Designing an antibody Fv against protein YchN

Target, protein YchN: MSRSLVVIANGAAYGHESLFNALRLSIALKEQQADLDLRLFLMSDAVIAGLNGQQPREGYNLQQMLEILTAQNVAVKLCKTCADARGVSGLTLVDGVEIGTLVELAQWTLAADKVLTF

Starting Fv, numbered sequentially along each chain: VH: EVQLVQSGAEVKKPGSSVKVSCKASGYTFTIFAMHWVRQAPGQGLEWIGEIEPRYGDTNYNQKFKDRATLTVDKSTSTAYMELSSLRSEDTAVYYCARMIRIFVPLKNGNIWGQGTLVTVSS VL: DIQMTQSPSSVSASVGDRVTITCKASQGISDSLAWYQQKPGKSPKLLIYATGILGSGVPSRFSDSGSGTDFTLTISSLQPEDFATYFCQQLYSYPFTFGGGTKVEIK

The two are predicted to dock like this:
């Protein structure tokens, strides 16, 4: 029976490392335990990282990290309210990233063995 | 197993073009940029450019910008590097490589093809 | 372009020796650096990222240190299979430049 883990990330894309750290820990967890039920929910400014077409010239690439996570079968959702407020909802998202609701996050949180917030 | 298998050695005359292929297997081709690097005999490594397979976006070393063309065929998971207006100083082994720009703890982070010798001589 | 200055250009060493290779970036690259090993006639092989993460199948005698501009690759106890040429590469900004290489030779 695999464990379940929810990662909630609030940190802004680029310029801050909180979101980067959430994503790289998530990848490391799946590398150590491939059958881990890991779910990632992006809130606040983190929802910007869900936009397709990111081409950072320096440092890390958050789109690539999200694509790695979806290839590892990690569910990745952006908070609908947060995405709407930032104009993200009408734009093309990274493959495998979906819009999710606070109700879904609450359900994930209540069912998870561990919840981490960044 | 992640593998990058390149096309065979080529002998070319000055002024002609060469197109080297790189077939990827063992991973989701579209997630990772494909890089091209060359190494002249007895010399160091020189980065030519990269292509992101999903949308075909490229970034070139300015030295090669006017002569190098990077493309992909997503349906065959194959990347291509074409170098035109060849000169004798373009004689080198050309490598494709999957590289990760960020600190991602993957088992097979950076993987290189076996190399393709391109000899330019009259 | 970010220049990567690698030293020494060569080193003569015996099995069991500790070998240290340095790489200096012309500007800050954070931890965005990779080390490669290349044997004659072969393609480069990833050894270690500047974060300390070893490449697949790479033994723990390889370690790195540094950040920003100054980076060091250390081989704690040289083995016969470690005689090769070593390169650093920055992956911070385009173009992704390499160091000039360090040849580790049998003494």
């Amino acid at each position: 029976m695999s464990r379940s883990l929810v990662v909630i990330a609030n940190g802004a894309a680029y310029g801050h490392e909180s979101l980067f750290n959430a994503l790289r820990l998530s990848i490391a967890l799946k590398e150590q335990q491939a059958d881990l039920d890991l779910r990632l929910f992006l809130m606040s400014d983190a929802v910007i990282a869900g936009l397709n077409g990111q081409q950072p010239r320096e440092g890390y690439n958050l789109q690539q990290m999200l694509e790695i996570l979806t290839a590892q079968n990690v569910a990745v959702k952006l908070c609908k309210t947060c995405a709407d407020a930032r104009g993200v909802s009408g734009l093309t998202l990274v493959d495998g990233v979906e819009i999710g609701t606070l109700v879904e996050l609450a359900q994930w949180t209540l069912a998870a063995d561990k919840v981490l917030t960044f | 197993e992640v593998q990058l298998v390149q096309s065979g050695a080529e002998v070319k005359k000055p002024g002609s073009s060469v197109k080297v292929s790189c077939k990827a297997s063992g991973y989701t081709f579209t997630i990772f940029a494909m890089h091209w690097v060359r190494q002249a005999p007895g010399q160091g490594l020189e980065w030519i450019g990269e292509i992101e397979p999903r949308y075909g976006d490229t970034n070139y070393n300015q030295k090669f910008k006017d002569r190098a063309t990077l493309t992909v065929d997503k349906s065959t998971s194959t990347a291509y590097m074409e170098l035109s207006s060849l000169r004798s100083e373009d004689t080198a082994v050309y490598y494709c490589a999957r590289m990760i720009r960020i600190f991602v703890p993957l088992k097979n982070g950076n993987i290189w093809g076996q190399g393709t010798l391109v000899t330019v001589s009259s | 372009d970010i220049q990567m200055t690698q030293s020494p250009s060569s080193v003569s060493a015996s099995v069991g020796d500790r070998v240290t290779i340095t790489c200096k970036a012309s500007q800050g690259i954070s931890d965005s650096l990779a080390w490669y090993q290349q044997k004659p006639g072969k393609s480069p092989k990833l050894l270690i990222y500047a974060t300390g993460i070893l490449g697949s199948g790479v033994p723990s005698r390889f370690s790195d240190s540094g950040s920003g501009t100054d980076f060091t690759l250390t081989i704690s106890s040289l083995q016969p299979e470690d005689f090769a040429t070593y390169f650093c590469q920055q992956l911070y900004s385009y173009p992704f430049t390499f160091g000039g290489g360090t040849k580790v030779e049998i003494k």

All structures and binding changes described here are computed predictions, and none has been confirmed by measurement.

1. What happens with VH R101L and VL S93R? VH R101 hydrogen-bonds to the backbone of target P56, and VL S93 rests against target E58. Prediction: The pair is expected to hurt, and the starting Fv remains the incumbent. No reliable pose emerges, so the cause is uncertain, although leucine cannot make the arginine's side-chain hydrogen bond.

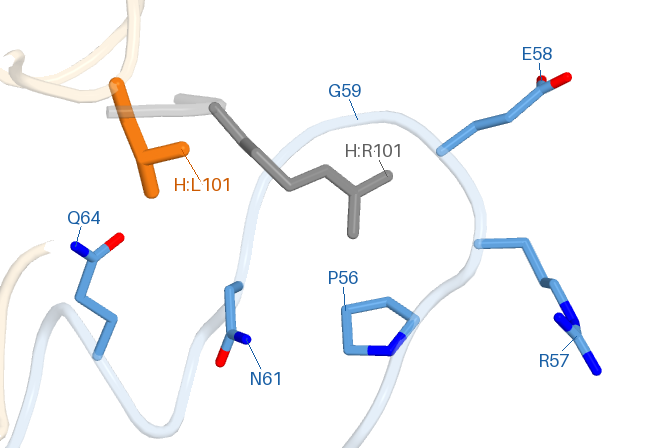
VH R101L near target P56, R57 and E58, with the old side chain gray, the new one orange and target residues blue. The close-ups each come from a single predicted structure, whose polar contacts are dashed; only those that persist from model to model count as bonds in the text.

2. What about VH I102L and F103L with VL Y92F and Y94I? The VH residues touch target M65 and F20, respectively; VL Y92 hydrogen-bonds to target E58 and G59, and VL Y94 meets target R57. Prediction: Modelled binding is about unchanged, so the incumbent stays. Both leucines reach target Y60, and the VH L103 backbone bonds to target R24, but neither new VL residue holds a contact. Gains and losses may cancel.

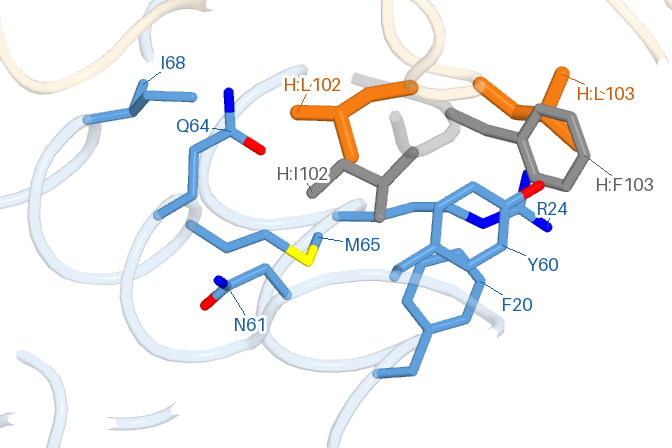
VH I102L and F103L with target F20, R24, Y60 and M65.

3. Suppose VH I102L comes with F103P, again replacing the residues on target M65 and F20? Prediction: This design is far more likely to bind, by the model, and becomes the incumbent. In a shifted pose, both positions keep their partners and add target Y60, while the VH I31 backbone bonds to target Q64. Leucine's reach and proline's rigidity may fit the loop to this hydrophobic patch, though neither substitution is isolated.

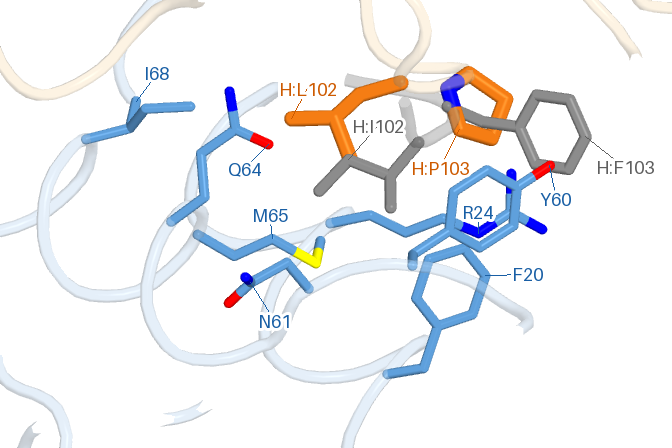
VH I102L and F103P with target F20, Y60 and M65.

4. Does VH R54K matter, given the arginine's salt bridge to target E67? Prediction: Binding is predicted to stay about level, and the incumbent is kept. Lysine bridges both target E67 and D95. The extra pairing apparently adds little, perhaps because water competes for these charges.

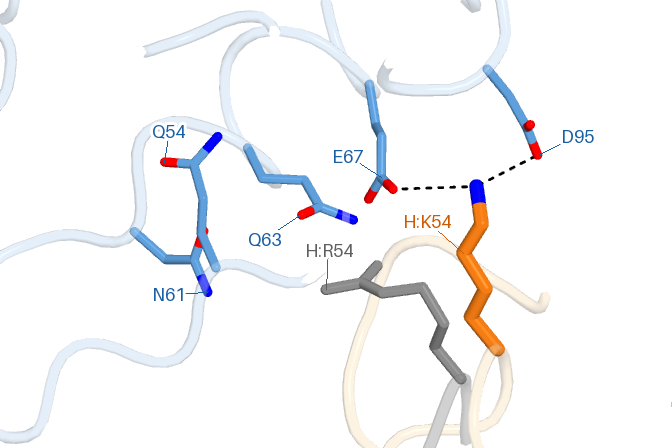
VH R54K with target E67 and D95.

5. How do VH R101D and L106F fare? VH R101 now only grazes target Y60, while VH L106 lies against target E31 and I68. Prediction: They are predicted to weaken binding greatly and are dropped. The pose shifts, VH D101 has no stable partner, and VH F106 meets target I27 and I68. Either charge reversal or the bulkier ring could unsettle the loop.

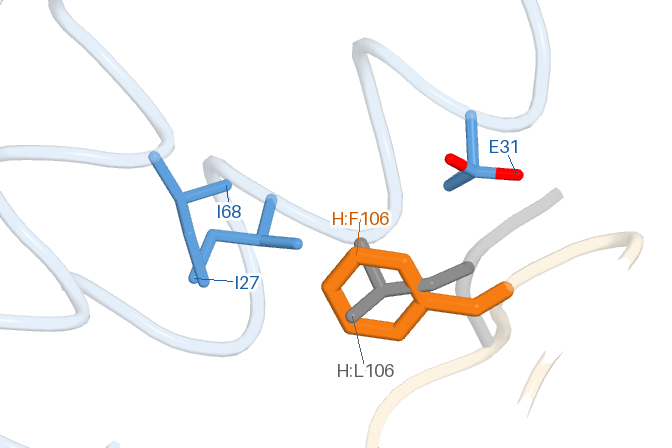
VH L106F with target I27, E31 and I68.

6. What follows from VH P103S, P105W, L106K and K107N? In that order, the old residues touch target F20 and Y60; A28; E31 and I68; and E31. Prediction: By the model, the design is much less likely to bind, and the incumbent stands. There is no dependable pose to inspect. Removing two prolines and charging a hydrophobic position plausibly disrupts both loop shape and packing.

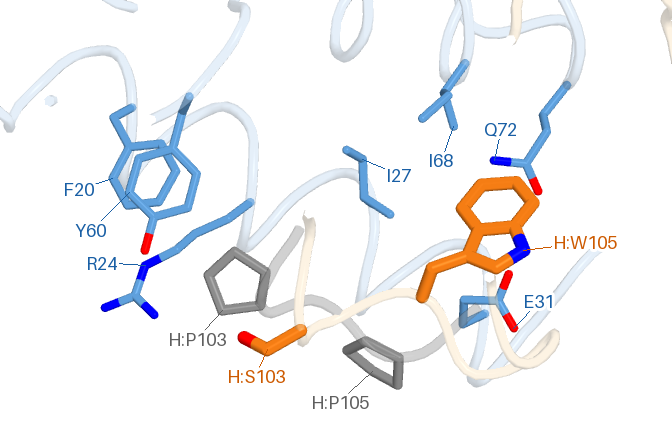
VH P105W and P103S with target F20, R24, I27 and Y60.

7. And VH P103T with L106N, where proline contacts target F20 and Y60, and leucine target E31 and I68? Prediction: These substitutions are expected to hurt badly and are not kept. The model cannot place this Fv with confidence. Polar side chains probably suit these largely nonpolar contacts poorly, though their separate effects are unknown.

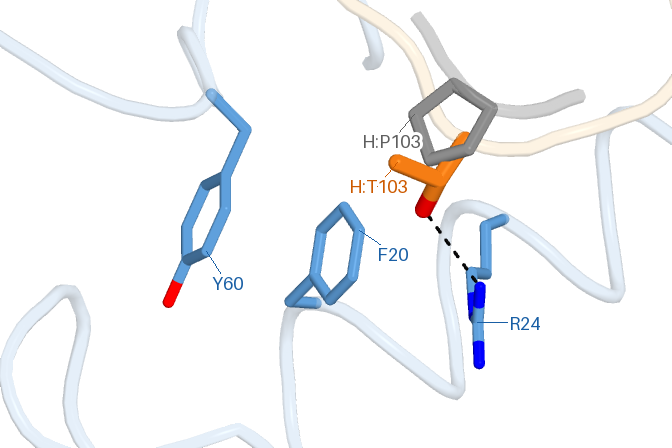
VH P103T with target F20, R24 and Y60.

8. What do VH L102M and P103F do? The leucine sits against target Y60 and M65, the proline against target F20 and Y60. Prediction: They are predicted to diminish binding, leaving the incumbent in place. As the pose shifts, VH F103 covers target F20, G59 and Y60, but VH M102 finds no lasting contact. Losing the leucine's packing may outweigh what the ring adds.

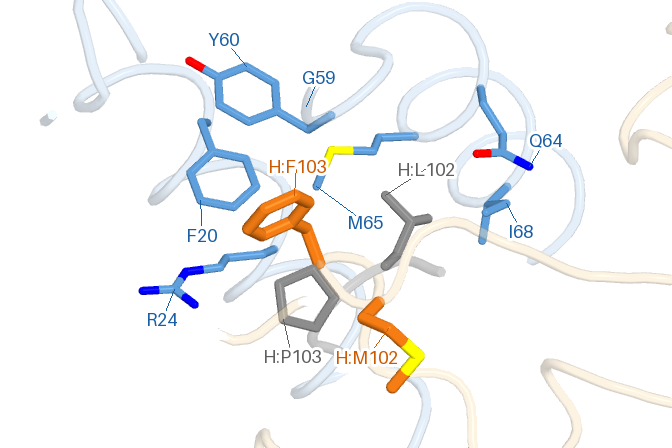
VH P103F and L102M with target F20, G59, Y60 and M65.

9. What if VH F32R, R54K, R101K and L102F come together? The old residues respectively touch target I68, pair with E67, brush Y60, and press against Y60 and M65. Prediction: The model rates this design less likely to bind, so it is set aside. The pose moves: VH F102 adds target I68 and VH K101 bonds to target Q64, but VH R32 only skims the surface and VH K54 has no salt bridge. The bond from VH D57 to target Q55 also disappears. These losses may outweigh the gains.

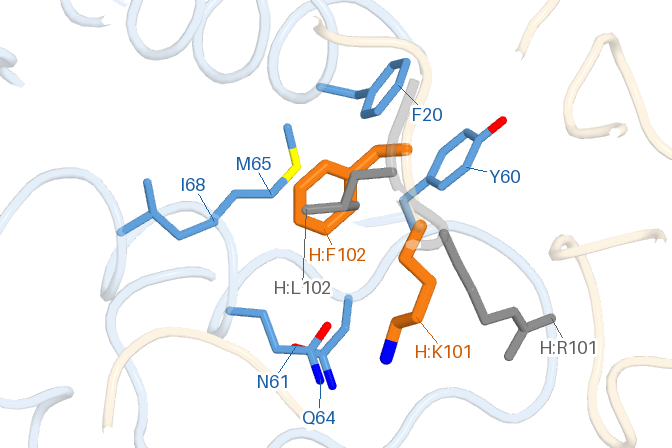
VH L102F and R101K with target Y60, Q64, M65 and I68.

10. How does VH L102V behave alone, replacing the leucine on target Y60 and M65? Prediction: It is predicted to weaken binding sharply, and leucine stays. In a shifted pose, valine touches target M65 and I68 but misses Y60, as the original isoleucine does. This suggests that a side chain branching next to the backbone spans the patch poorly.

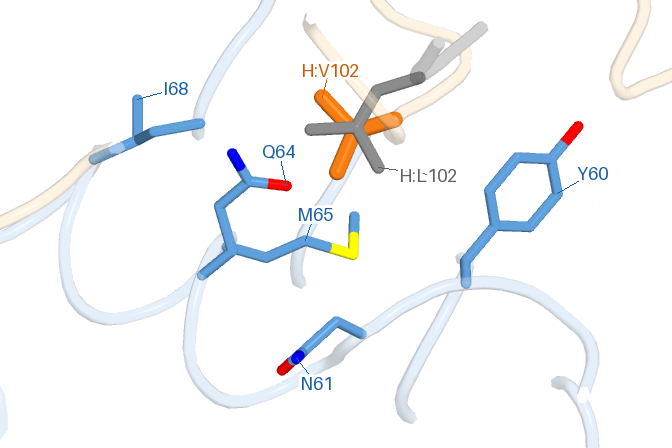
VH L102V with target Y60, M65 and I68.

11. Where do VH R54H and L106Y lead? The arginine pairs with target E67, and the leucine contacts target E31 and I68. Prediction: The combination is expected to hurt, and the incumbent holds. The Fv docks differently, with VH H54 at target E17 and F20, and VH Y106 on target I68. Losing the positive charge or enlarging the leucine may disfavor the earlier arrangement.

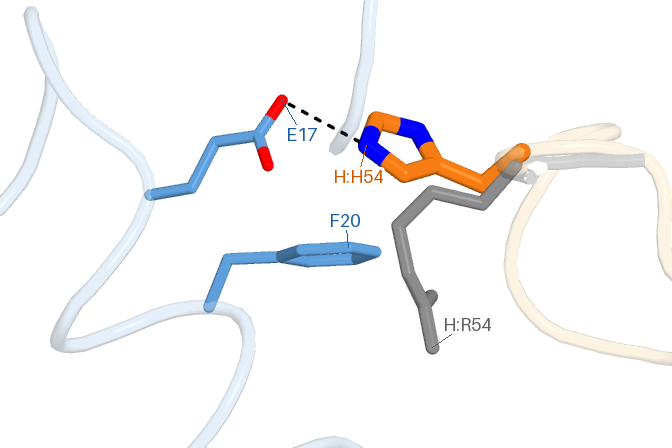
VH R54H with target E17 and F20, the old binder overlaid on the new pose.

12. What comes of VH E52D, R54K, R101K and G109A? VH E52 and G109 lack stable target contacts, VH R54 pairs with target E67, and VH R101 grazes target Y60. Prediction: The set is predicted to boost binding and becomes the incumbent. VH K54 bridges target E67 and D95, while the other three gain no contacts. Since VH R54K alone makes the same bridges with little effect, the contacts do not explain the gain.

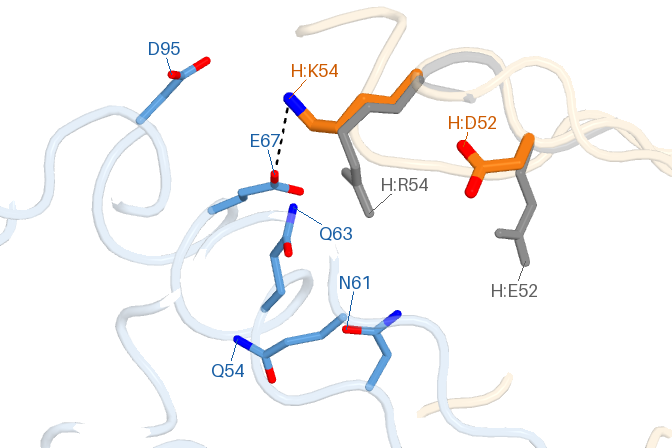
VH R54K and E52D with target Q63, E67 and D95.

13. What about VH F32H and L102F, where phenylalanine touches target I68, and leucine target Y60 and M65? Prediction: Binding is predicted to diminish greatly, so neither is kept. VH H32 retains target I68, and VH F102 adds target I27 and I68. However, the pose shifts, and target E67 loses its bridge to VH K54 and lies near the like-charged VH D52. The larger ring at VH 102 may gain packing at the expense of the surrounding fit.

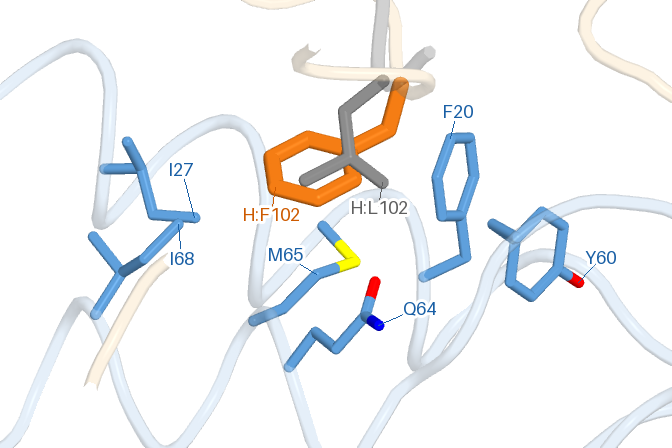
VH L102F with target I27, Y60, M65 and I68.

14. Does VH D57T change anything, given the aspartate's hydrogen bond to target Q55? Prediction: It is predicted to strengthen binding and joins the incumbent. Threonine preserves that bond, and VH K107 gains one to the backbone of target E31. A neutral partner may be cheaper to strip of water than a charged one.

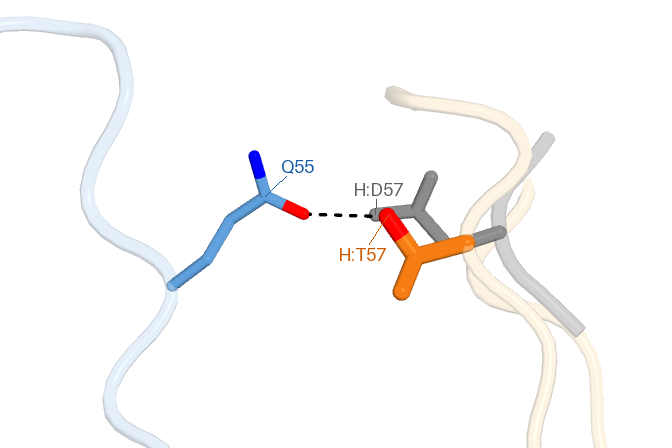
VH D57T with target Q55.

15. What does VH I31N do? The isoleucine leans on target E67, and its backbone bonds to target Q64. Prediction: The design is far less likely to bind, by the model, and the incumbent stays. Asparagine still touches target E67, but the bond to Q64 is lost, as is the one from VH K107 to the target E31 backbone. Isoleucine's nonpolar bulk may help seat the Fv.

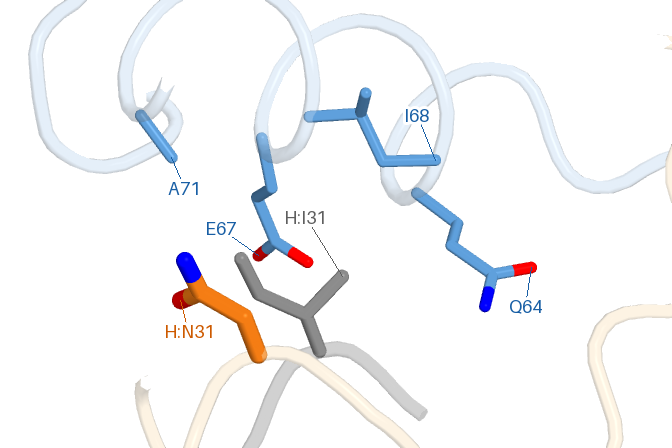
VH I31N with target Q64, E67, I68 and A71.

The overall best is design 14, which the model rates far more likely to bind than the start, with a confidently predicted interface. It carries VH E52D, R54K, D57T, R101K, I102L, F103P and G109A, with VL unchanged.

Final Fv: VH: EVQLVQSGAEVKKPGSSVKVSCKASGYTFTIFAMHWVRQAPGQGLEWIGEIDPKYGTTNYNQKFKDRATLTVDKSTSTAYMELSSLRSEDTAVYYCARMIKLPVPLKNANIWGQGTLVTVSS VL: DIQMTQSPSSVSASVGDRVTITCKASQGISDSLAWYQQKPGKSPKLLIYATGILGSGVPSRFSDSGSGTDFTLTISSLQPEDFATYFCQQLYSYPFTFGGGTKVEIK

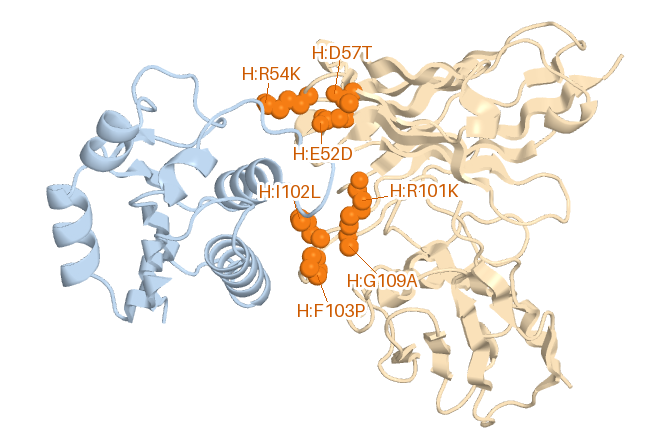
The whole final complex, with the target pale blue, the binder pale orange and side chains that differ from the start as orange spheres.

What, then, does YchN want from a binder? The predictions favor a hydrophobic VH CDR-H3 with moderately sized side chains: L102 on target Y60 and M65, P103 on target F20 and Y60, V104 on target R24 and I27, and L106 on target I27, E31 and I68. Beside it, they favor nonpolar VH I31 and F32 against target E67 and I68. VH CDR-H2 supplies polar contacts: a positive residue at 54 for target E67, Y55 bonding to target N52, G53 and Q63, and neutral T57 for target Q55.

The predictions argue most directly against valine at VH 102 and asparagine at VH 31. With less certainty, because the substitutions come in groups, they disfavor polar residues at VH 103 and 106, aromatic rings at VH 102 and 106, and removing the positive charge at VH 101. Extra contacts at one position count for little in the model if the rest of the interface is displaced.